Side-chain changes in a minibinder against glycine N-acyltransferase-like protein

The surface that the binder covers on its target, an amniote glycine N-acyltransferase-like protein, is made up of one face of a helix, several strands and the loops around them. It mixes exposed aromatic rings with polar and charged side chains. The binder is a helical protein of 92 residues.

Target sequence: MLVLSCSSKLLALEKILKNHFPESLKVYGAVMNINRGNPFQKEVVLDSWPDFKAIITRRQREAEADYLDHYTNAYAVFYKDVRAYQQLLEEQDVINWDQVFQIQGLQTELYDASRAVACSKQLDVKLASFKAVHFPPISSLPDSSFLYVNPALHLGKDLLLI

Starting binder sequence: MSRRERRRRRRRRRIEILLDLPENLELLAAFLYFKFPPGWDKLRILARARTREERREIREEVEEDFEEVDEEVEELLEQFEEQYEEIEEALR

In silico complex, binder last:
């Protein structure tokens, strides 16, 4: 994995992500704020640069304060290749699997791909599906879904949210 | 109660829900940056909350900031409330 922190590379990433709306919208929202003072204390993780095939935005480790707060413990994703996304999920230290969290994205393969990785880790997964957030002039967005994974496999920890 | 007062109460409730949805607050901030940059600056203050308890603590600081939102922002707040309800339903 690569953590992208250089402001000029983040600006280039913003421009690339705009060409992939609506699918990249959640990641774009995170990157845009990261590059403007990072008020939500997030960071960008990807498989390679500049030719990335999968991106995850995550909360910085020092900003994680409550392992049960799945709304705050959220990961936004965008991928050009779903297998690259799955490989990124499986890399060490990309995801904090010892918490209740959400995976959010606008791509139709997201649930099945994330569930496959979560199932290999014996984690509970829940799906919440709803219509995509519409932004003018991008208001023609398709339906979207959140991914919820609950790892409450009797260990007293919950790890993933849809 | 008047039509304006009902609209204000509904908006206040939706803003309170938004404070429990940091990912949606982040997305609203991105929208306001392009549409209304001063609004983006206001939402940055809300983002300092890292936990649900911190979000509750700053709620009183923001109760009047959104009295005059336009219709597009109200539509987003409604969509976020619907998303929140769907997520809560899925977790039961």
């Amino acid at each position: 994995m690569l953590v992208l922190s250089c402001s000029s590379k983040l600006l280039a990433l913003e421009k690339i992500l705009k060409n992939h709306f609506p699918e990249s919208l959640k990641v774009y929202g995170a990157v845009m704020n990261i590059n403007r003072g990072n008020p939500f204390q997030k960071e960008v993780v990807l498989d390679s640069w500049p030719d990335f095939k999968a991106i995850i935005t995550r909360r910085q480790r020092e900003a994680e304060a409550d392992y049960l707060d799945h709304y705050t413990n959220a990961y936004a994703v965008f991928y050009k290749d779903v297998r690259a996304y799955q490989q990124l999920l499986e890399e060490q230290d990309v995801i904090n699997w010892d918490q209740v969290f959400q995976i959010q994205g606008l791509q139709t393969e997201l649930y099945d791909a994330s569930r496959a990785v979560a199932c290999s880790k014996q984690l509970d997964v829940k799906l919440a599906s709803f219509k995509a957030v519409h932004f003018p002039p991008i208001s023609s967005l398709p339906d979207s879904s959140f991914l919820y994974v609950n790892p409450a496999l009797h260990l007293g920890k919950d790890l993933l949210l849809i | 109660m008047s039509r304006r007062e009902r609209r204000r109460r509904r908006r206040r409730r939706r803003i309170e829900i938004l404070l429990d949805l940091p990912e949606n607050l982040e997305l609203l901030a991105a929208f306001l940056y392009f549409k209304f940059p001063p609004g983006w600056d206001k939402l940055r203050i809300l983002a300092r909350a890292r936990t649900r308890e911190e979000r509750r603590e700053i709620r009183e600081e923001v109760e009047e900031d959104f009295e005059e939102v336009d219709e597009e922002v109200e539509e987003l707040l409604e969509q976020f409330e619907e998303q929140y309800e769907e997520i809560e339903e899925a977790l039961r």

All structures and binding effects here are computed, and none rests on experimental measurement. At the start, the binder's second helix lies across target G29, A30, M32 and F40. Its third helix meets target P39, its fourth reaches target D69, and its fifth runs past target Y71 and the loop from F130 to P136. In each round, a script alters the best design so far, called the reference. Changes always refer to binder residues.

If A90Y is applied to the binder in round 1, predicted binding goes down sharply. Binder A90, near the end of the fifth helix, rests against target A128, and with tyrosine there the complex cannot be modelled reliably. A close fit between two alanines probably leaves little room for a phenol ring.

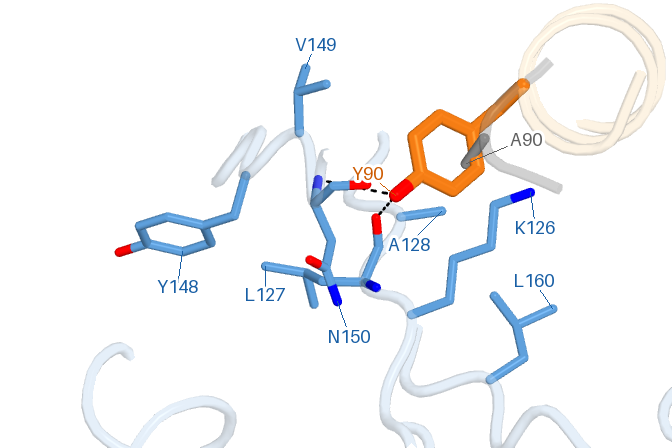
A90Y near target K126, L127 and A128, with the old side chain in gray, the new one in orange and target residues in blue. Here and below, any dashes link polar atoms that lie close in one sampled model; the text counts only contacts that most of the models share.

In round 2, E26Q with A49V greatly decreases the binder's predicted affinity. Binder E26, in the second helix, lies against target G29, A30 and F40, forms a salt bridge with K42 and has a backbone hydrogen bond to N33. Binder A49, in a loop, only grazes target R59. Glutamine gives up the charge while staying polar, and valine adds bulk to the loop. No dependable binding arrangement emerges, and either change could be responsible.

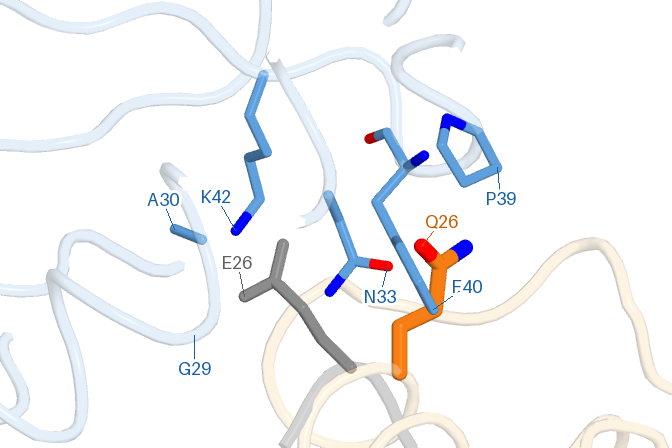
E26Q near target N33, F40 and K42, with the variant laid onto the earlier design's pose.

With the reference as the baseline, R52V lowers predicted affinity in round 3. Binder R52, in the fourth helix, forms a salt bridge with target D69, whereas the short, uncharged valine keeps no lasting contact. Binder R55 also loses its salt bridge to target D69 and its hydrogen bond to T72, suggesting that this polar patch loosens as a unit.

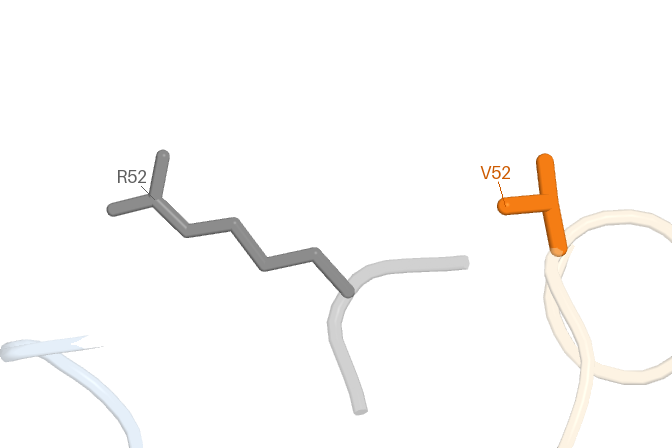
R52V, with the old binder laid onto the new pose and no target residue near enough to draw.

Round 4 combines E26P and Y33F, and the variant's modelled hold on the target is much looser. Proline removes the salt bridge to target K42 and tends to distort a helix. Phenylalanine strips the hydroxyl from binder Y33, which lies against target M32 and R36. The variant has no trustworthy placement, so although proline is the likelier culprit, its effect cannot be isolated.

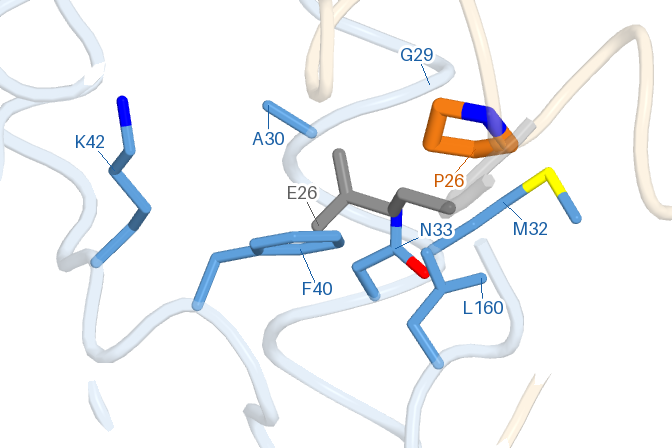
E26P among target G29, A30, N33, F40 and K42.

The round 5 variant, L76D with Q79M, is predicted to bind far less tightly than the reference. In the fifth helix, binder L76 covers target F135, while Q79 touches target V133 and hydrogen-bonds to the backbone of H134. Aspartate would put a charge against an aromatic ring, and methionine cannot replace the amide's hydrogen bond. Either could explain why the binder finds no settled position.

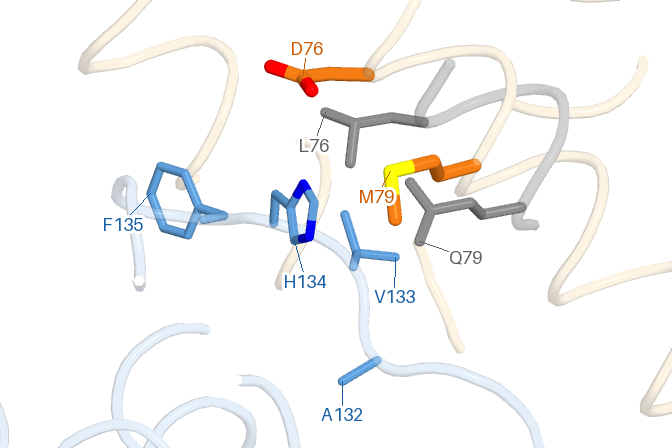
L76D and Q79M beside target V133, H134 and F135.

Applying A30K in round 6 makes predicted binding fall steeply. Binder A30 sits against target M32, where the second helix meets the target's helix, and the lysine variant yields no credible complex. The space is probably too tight for a long, charged side chain.

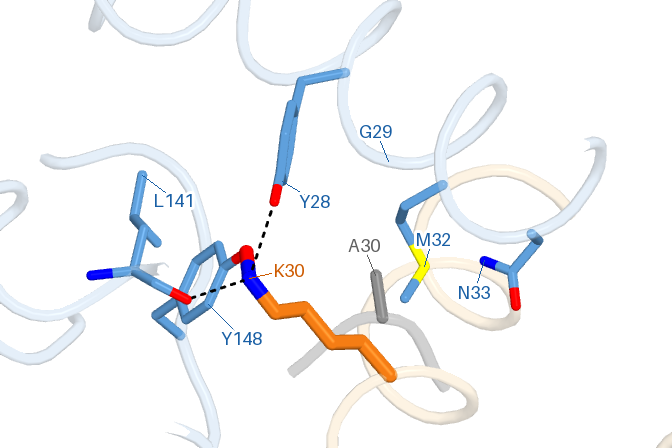
A30K near target Y28, G29, M32 and N33.

In round 7, R50T with F80I markedly decreases computed affinity. Binder R50 reaches from a loop to target A63, and binder F80 lies against target V133. Threonine shortens the first side chain, and isoleucine trades the flat ring of the second for a smaller, branched group. The resulting placement is too uncertain to show which loss matters.

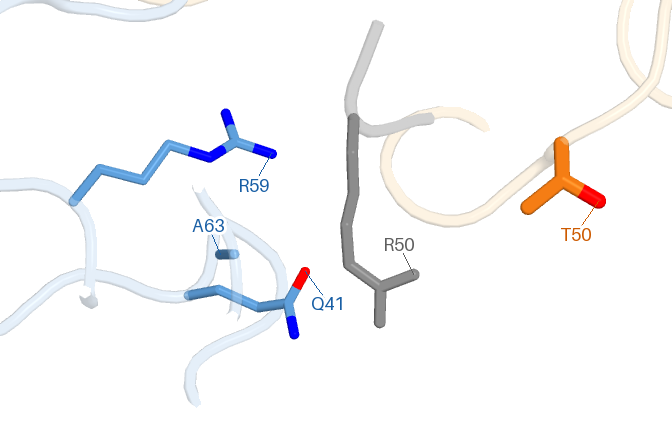
R50T near target Q41, R59 and A63, with the variant laid onto the earlier design's pose.

Relative to the reference, A29L with R44F lowers predicted affinity by a wide margin in round 8. Binder A29 abuts target F40, and R44, in the third helix, lies against target P39. Both replacements are bulky and hydrophobic, and the variant cannot be positioned reliably. Crowding at these adjacent target residues is a possible cause.

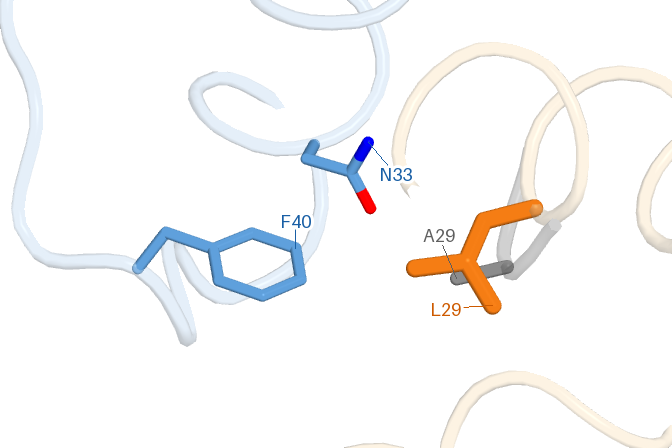
A29L beside target N33 and F40.

Judged against the reference, the round 9 variant, F34W with E88D, has a far looser predicted hold. Binder F34 only brushes target Y28, while E88 hydrogen-bonds to target Y71. Tryptophan needs more room, and aspartate may be too short to reach the tyrosine. With no dependable model of the complex, both explanations remain open.

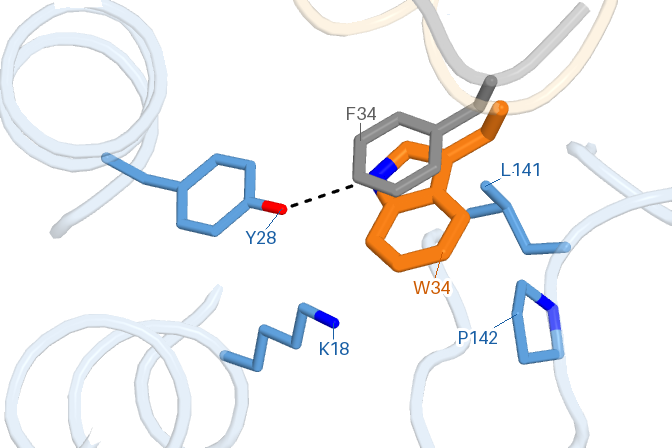
F34W near target K18, Y28, L141 and P142.

The round 10 variant, L25Y with R50W, is expected to bind much less tightly. Binder L25 rests on target F40, and R50 on target A63. Large, rigid rings may fit poorly where the more pliable side chains lay, but the binder's position becomes too uncertain to attribute the loss to either.

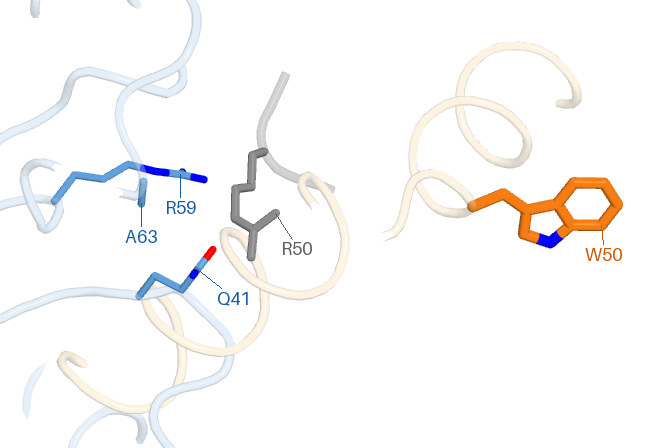
R50W near target Q41, R59 and A63, with the variant laid onto the earlier design's pose.

If D20K and L21A are applied in round 11, predicted binding goes up sharply, and both are carried into a new reference. Binder position 20, at the end of the first helix, grazes target Y71 before and after the charge reversal. In the following loop, L21 lies against that ring, which alanine hardly reaches. Elsewhere, binder E88 settles against target Y71, and R48 gains contact with target P39 and a hydrogen bond to the backbone of N38. Binder R55 loses its bonds to target D69 and T72, and R52 stops lying against D69. The smaller side chain may let the binder reseat itself, although the new charge could also contribute. Evidently the R55 bonds, also lost in round 3, can be spared.

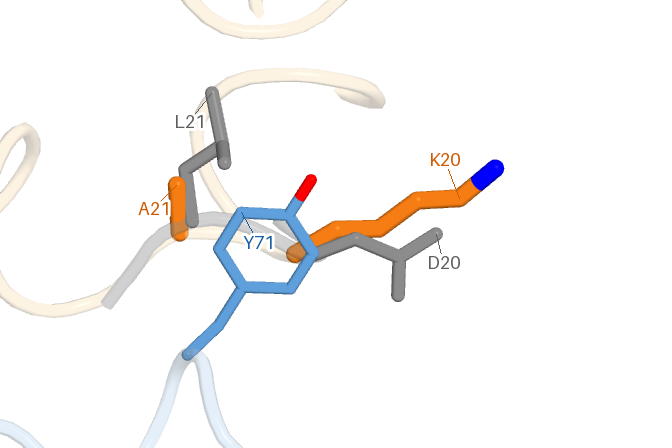
D20K and L21A beside target Y71.

In round 12, E72M with E86S strongly decreases predicted affinity. Binder E72 skims target P136 and E86 lies against target F130, but neither replacement keeps a stable contact. The binder shifts, and its second helix loses contacts with target G29 and Y28 and the hydrogen bond from Y33 to target R36. Changes in the fifth helix thus seem able to unsettle distant parts of the interface.

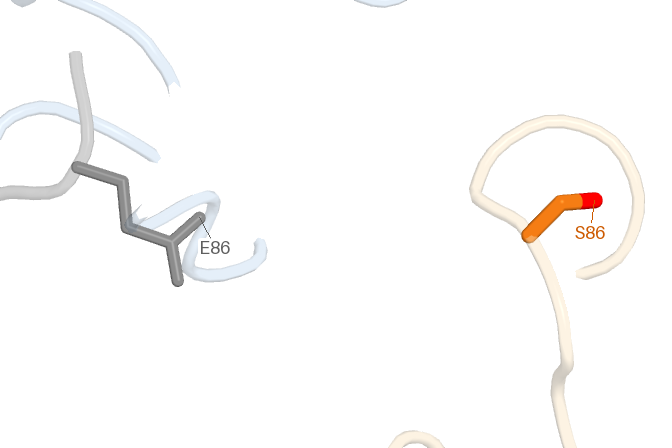
E86S, with the old binder laid onto the new pose and no target residue within drawing range.

Against the same baseline, E23G with Y84F greatly lowers computed affinity in round 13. Binder E23 forms a salt bridge with target K42 and touches A74 and Q104, whereas glycine only brushes target Y71 and Q104. Binder position 84 keeps its contact with target Y71. Binder A21 moves against that ring, but Y33, F34 and W40 lose interactions with target R36 and Y28. The loss of the glutamate is the more plausible cause, though it is not tested separately.

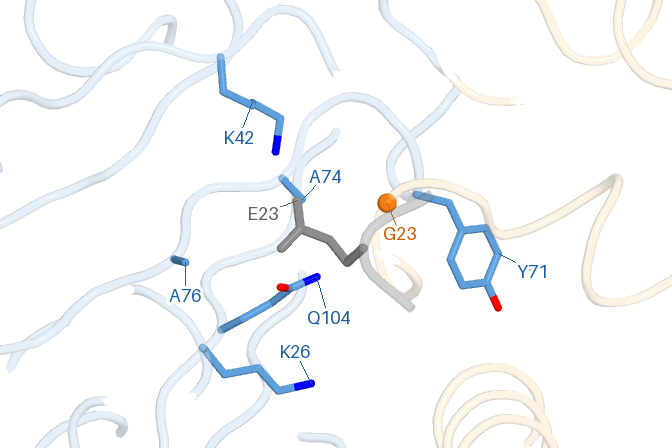
E23G near target K42, Y71, A74 and Q104.

The E26I variant of round 14 has a firmer predicted hold and becomes the reference. Isoleucine keeps the contacts with target G29, A30 and F40 and the backbone hydrogen bond to N33, and it lies against K42 in place of the salt bridge. Binder L27 gains contact with target K26, F34 trades target Y28 for M32, and A47 leaves target P39. A hydrophobic side chain probably suits this largely nonpolar site. The glutamine and proline variants fared differently, but each had a second change and an earlier background, and neither residue offers a comparable branched hydrocarbon surface.

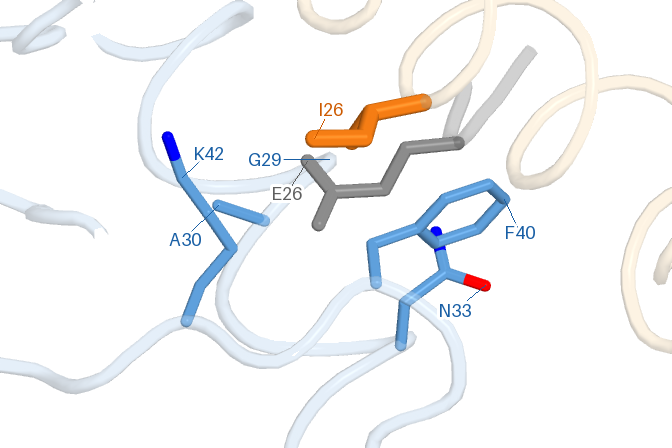
E26I among target G29, A30, N33, F40 and K42.

The round 15 variant, A30V with R44K, is predicted to bind far less tightly. Valine touches target Y28, G29 and F135 as well as M32, and lysine keeps the contact with target P39. However, binder I26 loses target A30 and its hydrogen bond to N33, and F34 loses target M32. Valine may wedge the helices apart, which would agree with the A30K result, though R44K may share the blame.

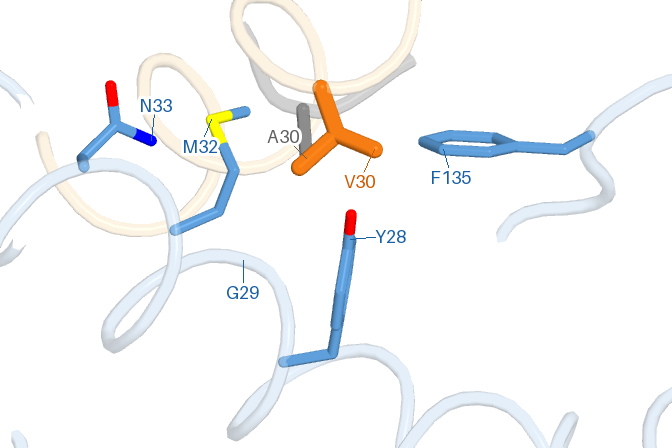
A30V among target Y28, G29, M32 and F135.

With F34Y and Q83E applied in round 16, predicted binding goes down. Tyrosine gives up the contact with target M32, hydrogen-bonds to target Y28 and R36, and touches L141 and P142. Binder position 83 stays against target F130, now carrying a charge, while Q79 loses its hydrogen bond to target H134. The new bonds apparently fail to offset the losses, but the two changes cannot be weighed separately.

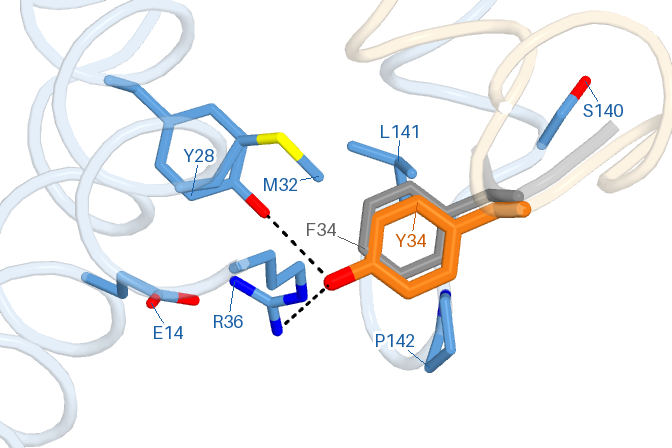
F34Y near target Y28, M32, R36, L141 and P142.

In round 17, K35Y substantially decreases predicted affinity. Binder K35, in the second helix, has no persistent target contact, and tyrosine only grazes target H134. The binder shifts and F34 loses target M32, but these contacts do little to explain so large a drop.

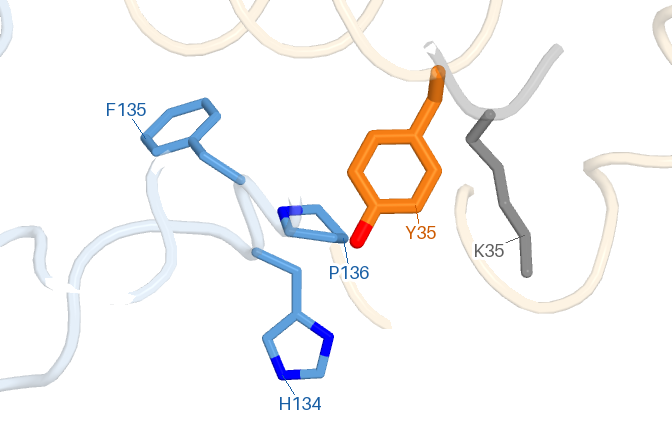
K35Y near target H134, F135 and P136, with the old binder laid onto the new pose.

The best design overall is that of round 14, carrying D20K, L21A and E26I. It is predicted to bind far better than the starting design, and its interface is modelled with confidence.

Final binder sequence: MSRRERRRRRRRRRIEILLKAPENLILLAAFLYFKFPPGWDKLRILARARTREERREIREEVEEDFEEVDEEVEELLEQFEEQYEEIEEALR

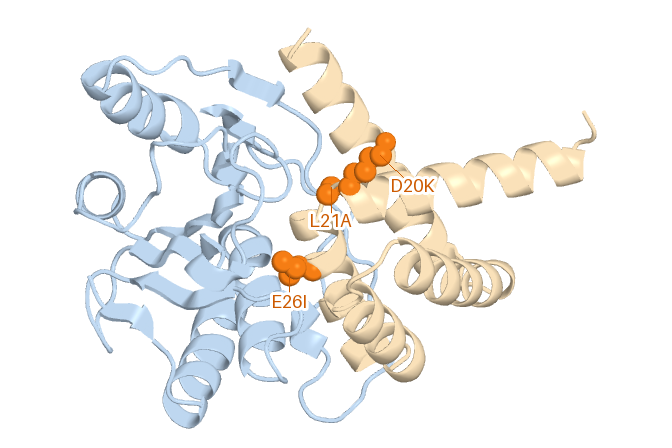
The whole final complex, with the target in pale blue, the binder in pale orange and side chains that differ from the start as orange spheres.

The predictions favor a binder whose second helix fits closely against target G29, A30, M32 and F40. That means isoleucine at binder position 26 and alanine at 30, with L25, A29 and F34 retained. Along the target loop from F130 to P136, they favor keeping hydrophobic side chains at binder positions 27, 31, 76, 80 and 87, with alanine at 90 against target A128. Near target Y71, they favor K20 and A21 as a pair, alongside Y84 and E88. The best design's polar links join binder E23 to target K42, Y33 to R36, W40 to N33, and R48 and Q79 to the target backbone, though none is tested in isolation.

The clearest changes to avoid, on these predictions, are lysine at binder position 30, tyrosine at 35 or 90 and, at least in the starting design, valine at 52. Paired changes also caution against glycine or proline in the second helix and a charge against target F135. Overall, the predictions favor preserving the close fit between the helices over adding contacts that disturb it.